Fitting a minibinder to a MarR-type protein

How can a small helical protein cover an oily surface while accommodating the charges around it? That is the problem posed by this site on an HTH marR-type domain-containing protein from Actinomycetes, where aromatic and aliphatic side chains lie among arginines and glutamates. All structures and binding effects here are inferred by computation, and none is observed.

Target: MSPQEELAEDFAQHYVRLGMTTTAARVLGHLLVEPSGRADAPSLAAALGVAKSSMSVALATLETLGLVVRSRPPRERRDSYALGDDAFEKAFASKLPALSSFAALADRGLELAEPDSSSAQRLERMRAFYAFMLREFPKLLDQWQRESVGGQT

Starting binder, with three helices: SLMEIVEAMMDYNEFLTKDAAAAGDERNERKFSNAFDMLSDLRSKLRRGSEKGVIPAIFEIAIMMN

A model of the two together, with the target as the first chain:
């Protein structure tokens, strides 16, 4: 097993712990380490040692969740799948306003919470975390976009 | 920095794990504990000087936390 395959399996096991099926988790792990960043369904099924039907289900699920993007390059007979560079960016950019909403909800909750209560402590932690994420995630998204473009060369 | 983001996410998931455990919420306790473990692995990668795959993994963990 190559070092890339070992890394892919390590990531896959963590996705399984979060409730993802083994096949879907392994697809994400494989695509994370794939040099081209893309693979078709037969290649994925062969690489992961799973039946074609299981791969089809996993890919459909990942596509619905926005974690994988399907495309058909010109002159190709088969769909190609990649981690959603654009889908992740667009999905995550659309969630940035939600970070602001969560911070605002925590602020409103703090107005109602009993001072020094466990409720107030939870809301303060929530506010601080989402405020940090609101500051940092746009920078992280910009960094990822630059690295993805650079990685294409 | 990537390390700062990973550490902030670890800190919050550790808090959420304890909060879920105190509430008897085994499903969320397991979810947040697992997210913490995944982030700890990313921190280890960063400490070894590798950033390969870390940014997409951060986004995926953030999606699954919700």

Each round makes swaps in the binder and compares the variant with the best design so far, initially the starting one.

1. Y12V/E60L. In helix 1, Y12 lies against target R125, M126, F129 and Y130; in helix 3, E60 hydrogen-bonds to target Y15 and touches F88. Do these swaps help or hinder predicted binding? Result: They hinder it greatly. No reliable bound arrangement emerges. Losing a broad ring, a polar partner or both may be responsible.

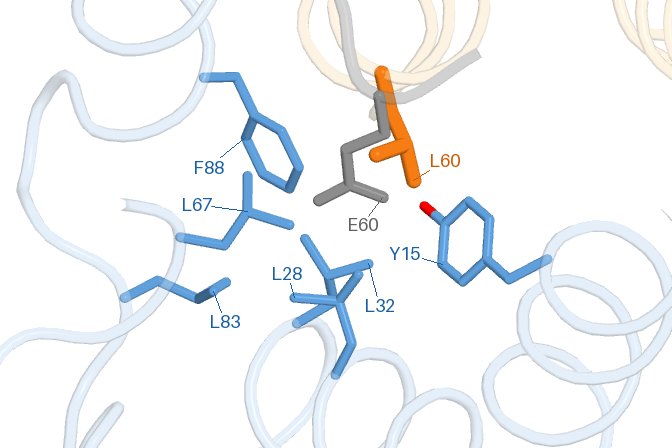
E60L near target Y15 and F88, with the old side chain gray, the new one orange and target residues blue. Only one of the repeated predictions is pictured each time, with dashes for its possible hydrogen bonds; the text follows the consensus of the predictions, so the two can differ.

2. I5V/Y12L. I5, in helix 1, touches target F132, E136 and L140, while Y12 spans R125, M126, F129 and Y130. Is predicted binding lost? Result: Yes, it declines. V5 trades target L140 for F137, and L12 keeps only F129. Leucine probably covers too little of tyrosine's patch, though either swap could contribute.

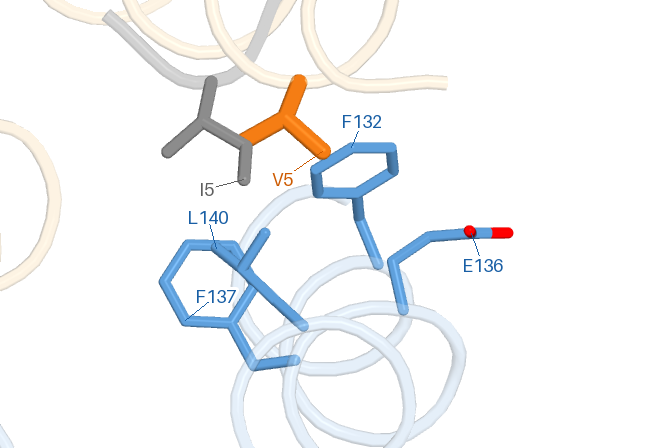
I5V beside target F132, E136, F137 and L140.

3. I5M/F59D. I5 meets target F132, E136 and L140; F59, in helix 3, sits among F92, L140, L141 and W144. How well should this variant bind? Result: Far less well, by prediction. The complex cannot be placed with confidence. Burying aspartate's charge among oily groups is the likelier cause, but M5 is not tested alone.

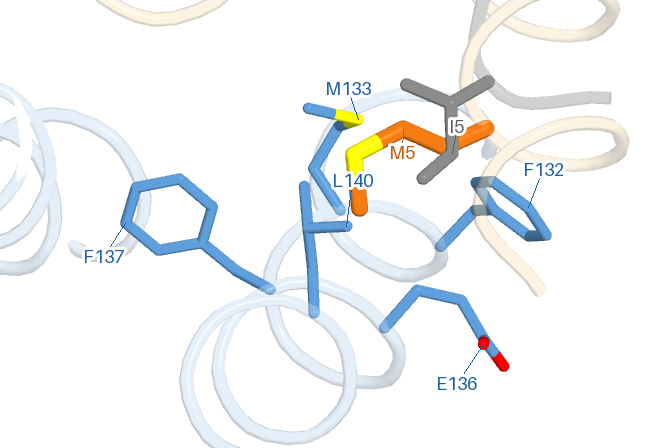
I5M beside target F132, E136 and L140.

4. E26R. This helix 2 glutamate has no lasting contact with the target. Is modelled binding weaker or stronger? Result: Neither. Arginine also finds no partner, which probably explains why reversing the charge matters little. E26 stays.

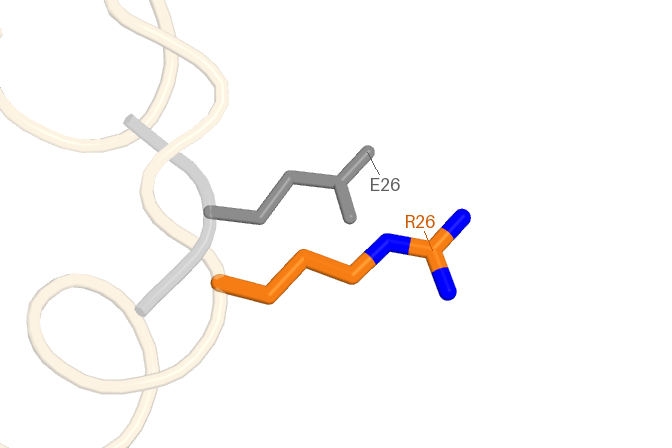
E26R, with no target residue close enough to draw.

5. D19N/E60R. D19, in helix 1, forms a salt bridge with target R122, and E60 hydrogen-bonds to target Y15. Is this a predicted gain-of-binding variant? Result: No, it is about neutral and is not kept. N19 still touches R122 without the bridge, and R60 rests against target H14. Neither original polar bond seems indispensable.

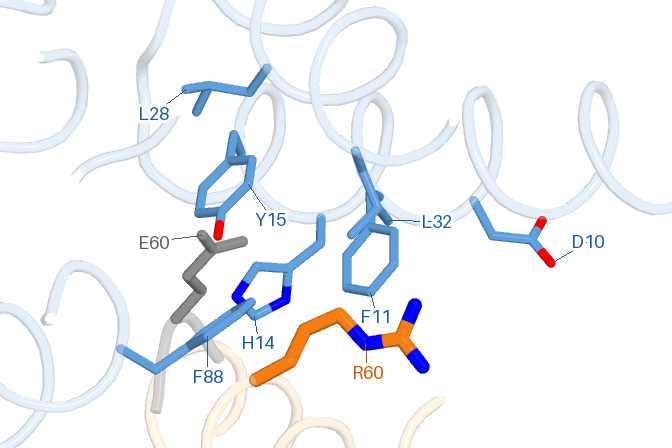
E60R near target H14, Y15 and F88.

6. K31W/I63W. K31, in helix 2, grazes target L18; I63, in helix 3, contacts F88 and F92. What is the computed verdict: help, hindrance or neither? Result: Neither, so the starting design stands. W31 settles against L18, while W63 keeps F92 and exchanges F88 for K95. Gains and losses may cancel.

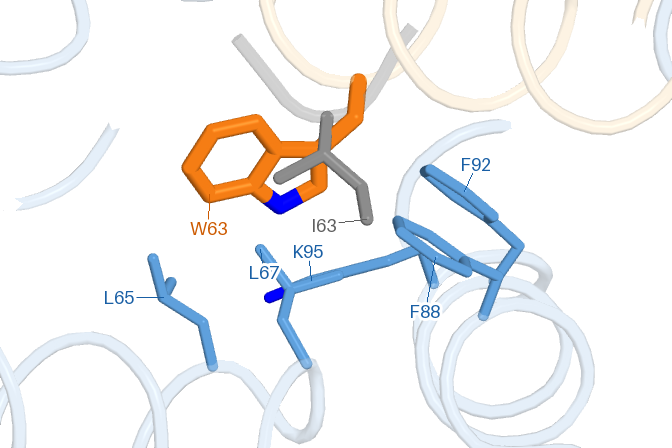
I63W near target F88, F92 and K95.

7. F15Y/R30A. Binder F15, in helix 1, touches target R122 and R125; R30, in helix 2, has no regular partner. Does predicted binding drop? Result: No, it rises, and both swaps are kept. The new tyrosine retains only R125, and A30 makes no steady contact. The contacts do not explain the gain, though a hydroxyl may suit this polar edge, and removing R30 may ease repulsion from target arginines.

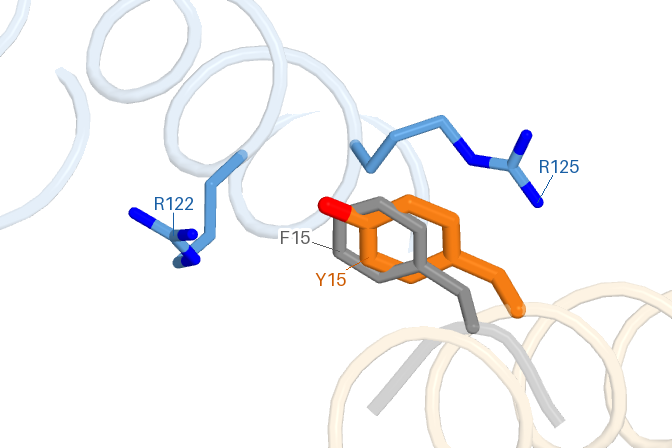
F15Y beside target R122 and R125.

8. M64Y. In helix 3, M64 lies along target L18 and the loop residues G19 and M20. How well is the variant expected to bind? Result: Less well than the best design so far. Y64 reaches only L18, and binder E60 loses a hydrogen bond it now makes to target H14. Flexible methionine probably follows this loop better than a rigid ring.

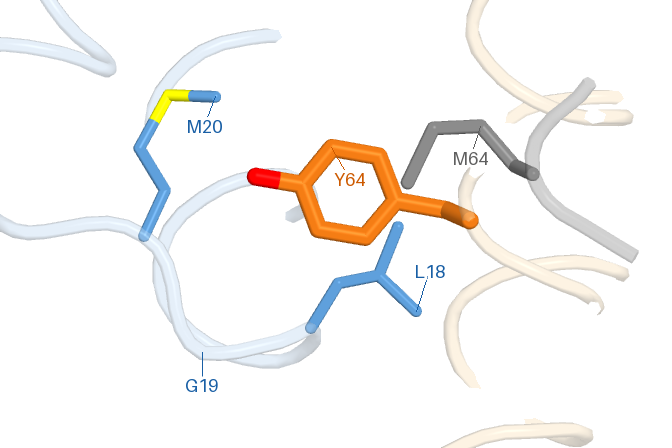
M64Y beside target L18, G19 and M20.

9. A8L/I58M. A8, in helix 1, touches target F132; I58, in helix 3, touches L140. Weaker or stronger in the model? Result: Much weaker. L8 adds target F129 and M58 keeps L140, but binder I5 loses target F137 and binder A62 loses F92. One or both replacements may disturb the neighboring fit.

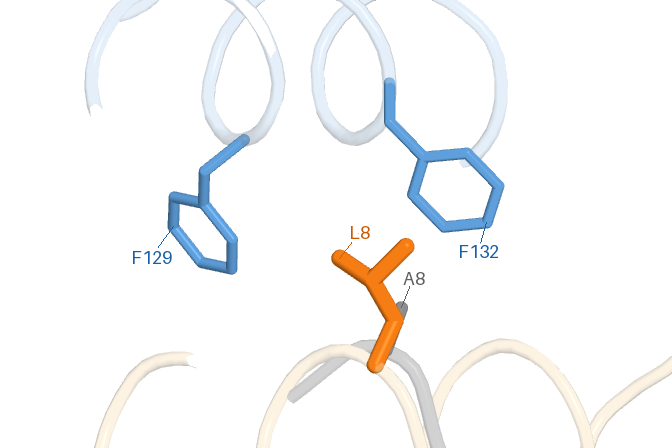
A8L beside target F129 and F132.

10. A8T/A35S. A8 again starts against target F132, and A35, in helix 2, has no persistent contact. Should we expect a gain of binding? Result: Yes, a gain is predicted, and both swaps carry forward. T8 meets F129 as well as F132, while S35 brushes target L18. Threonine may fill a small gap without crowding it, although this pair cannot assign the credit.

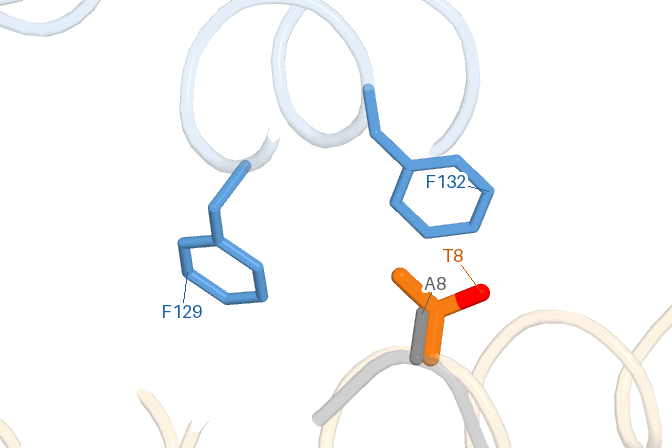
A8T beside target F129 and F132.

11. I63F. I63 now nestles among target F88, A91, F92 and K95. Is phenylalanine a help or a hindrance to computed binding? Result: A hindrance. F63 keeps just F92 and K95. A flat ring seems to fit this hollow less fully than branched isoleucine; tryptophan's neutral showing came in an earlier design, where K31W may have compensated.

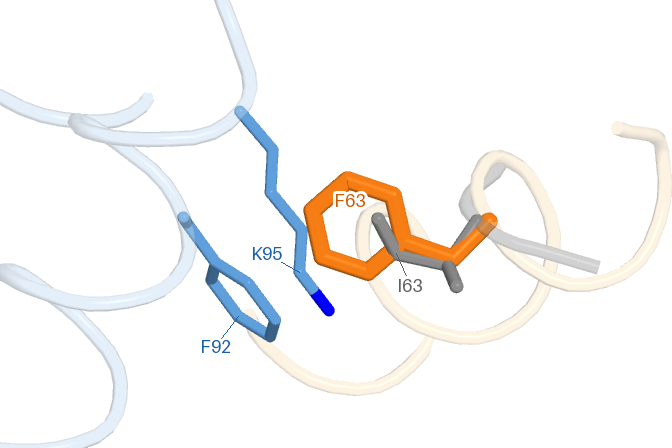
I63F near target F92 and K95, with the old binder overlaid on the new pose.

12. Y15T/N34L. Binder Y15 leans on target R125, and N34, in helix 2, hydrogen-bonds to the backbone of target R17. Is binding lost in the prediction? Result: Yes, it falls sharply. T15 still reaches R125, and L34 touches R17 without the hydrogen bond. A missing ring or an oily group at a polar edge could each be costly.

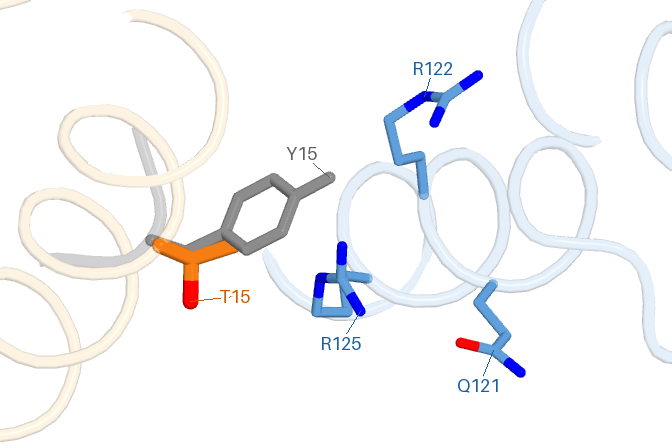
Y15T near target Q121, R122 and R125.

13. I63M. The isoleucine occupies the hollow lined by target F88, A91, F92 and K95. After this swap, how good is predicted binding? Result: Poorer than before. M63 retains only K95, leaving the aromatic rings behind. Hydrophobicity alone seems insufficient here without the matching shape.

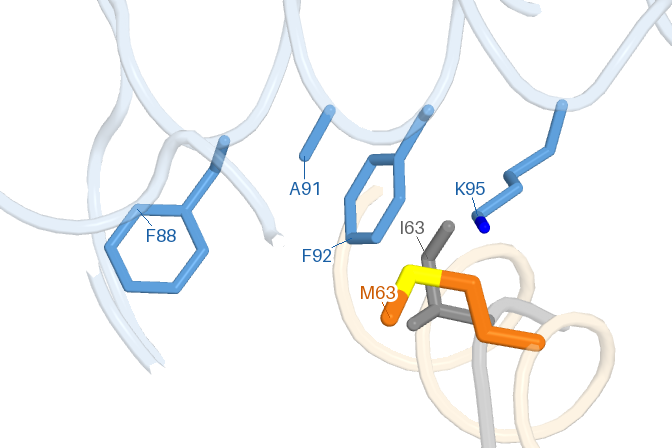
I63M near target F88, A91, F92 and K95.

14. T8A. T8 contacts target F129 and F132. With alanine restored, is expected binding weaker or stronger? Result: Weaker. A8 loses F129, and binder E4 slips off target F132. Because S35 remains, this isolates a benefit from threonine. Leucine also reached F129 in round 9, so a compact fit may matter as much as reach.

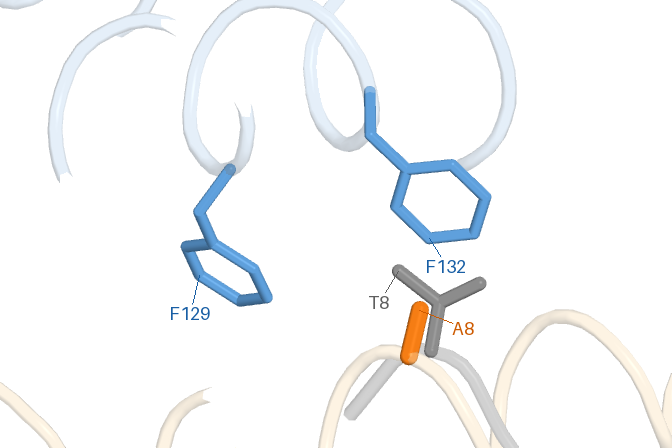
T8A beside target F129 and F132.

15. S1A/A62T. S1, at the chain's tip, has no steady partner; A62, in helix 3, touches target F92 and F137. Does this variant gain binding in the model? Result: No, it is roughly unchanged and is set aside. A1 remains free, and T62 keeps both partners, suggesting room for a slightly larger group.

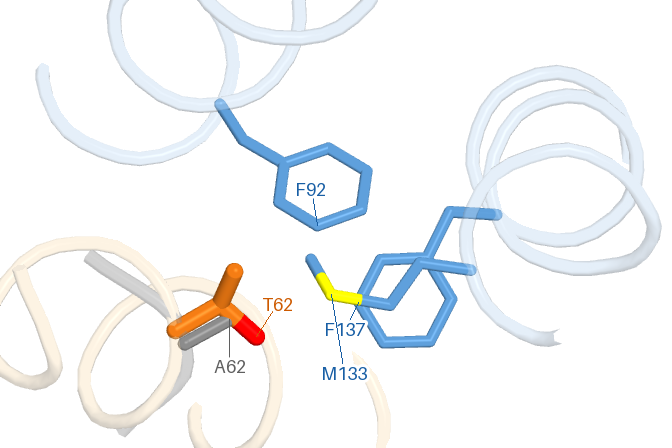
A62T near target F92, M133 and F137.

16. N34S. N34 hydrogen-bonds to the backbone of target R17. What is the predicted verdict on serine? Result: A help, and it is kept. S34 touches R17 without that bond, while binder F59 shifts from target W144 toward F137. The same changes accompanied leucine in round 12, so contacts alone do not explain the gain. A small polar group may simply sit more comfortably here.

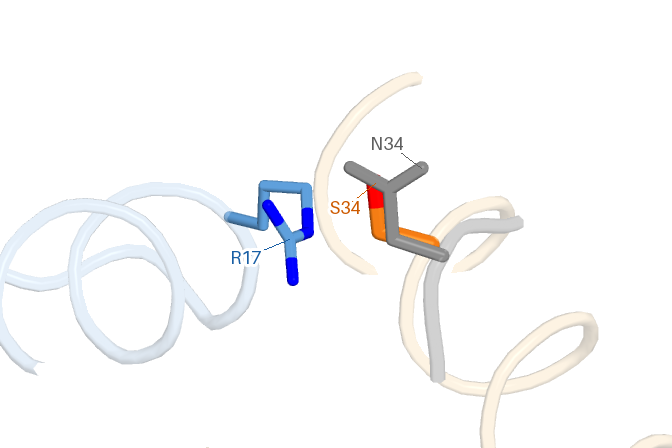
N34S beside target R17.

17. E4Y/E60L. E4, in helix 1, touches target F132 and lies near the like-charged E136; E60 hydrogen-bonds to H14 and touches F88. Is modelled binding lost? Result: Yes, it declines steeply. Y4 contacts target F132 and E136 and hydrogen-bonds to R135. L60 meets target Y15 and F88 but loses the H14 bond, and binder T8 leaves target F129. E60L also featured in round 1's large loss, making it suspect, though it is never tested alone.

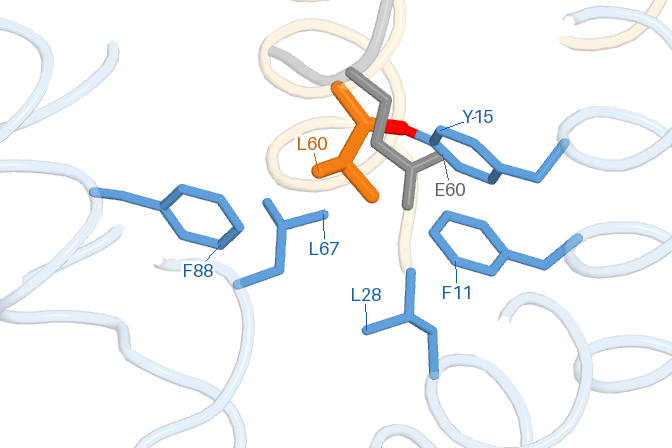
E60L near target Y15 and F88, with the old binder overlaid on the new pose.

The best design overall comes from round 16 and carries A8T/F15Y/R30A/N34S/A35S. Its interface is confidently modelled, and its predicted binding is far better than the starting design's.

Final binder: SLMEIVETMMDYNEYLTKDAAAAGDERNEAKFSSSFDMLSDLRSKLRRGSEKGVIPAIFEIAIMMN

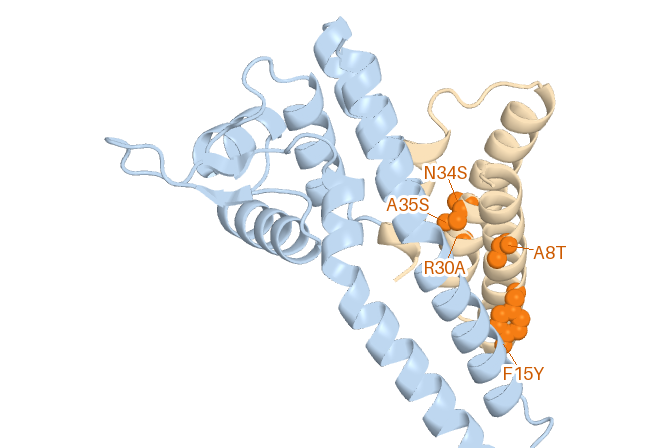
The final complex, with the target pale blue, the binder pale orange and side chains that differ from the start as orange spheres.

What does this target want? The predictions favor a closely fitted hydrophobic core. In binder helix 3, F59 sits among target F88, F92, F137, L140 and L141, supported by binder I55, I58 and A62. Branched isoleucine at 63 suits the hollow by target F92, and flexible methionine at 64 follows target L18 through M20. In helix 1, I5 and compact T8 cover target F132, while Y12 spreads over R125, M126 and F129.

At the edges, the predictions favor serine at binder 34 beside target R17 and, on evidence from paired swaps, tyrosine at 15 beside R125 and a polar side chain at 60 near H14. They argue against F or M at 63, Y at 64 and a return to A at 8. Less certainly, since these come only in pairs, they discourage aspartate at 59, smaller aliphatic groups at 12, leucine at 60, and the combinations A8L/I58M and Y15T/N34L.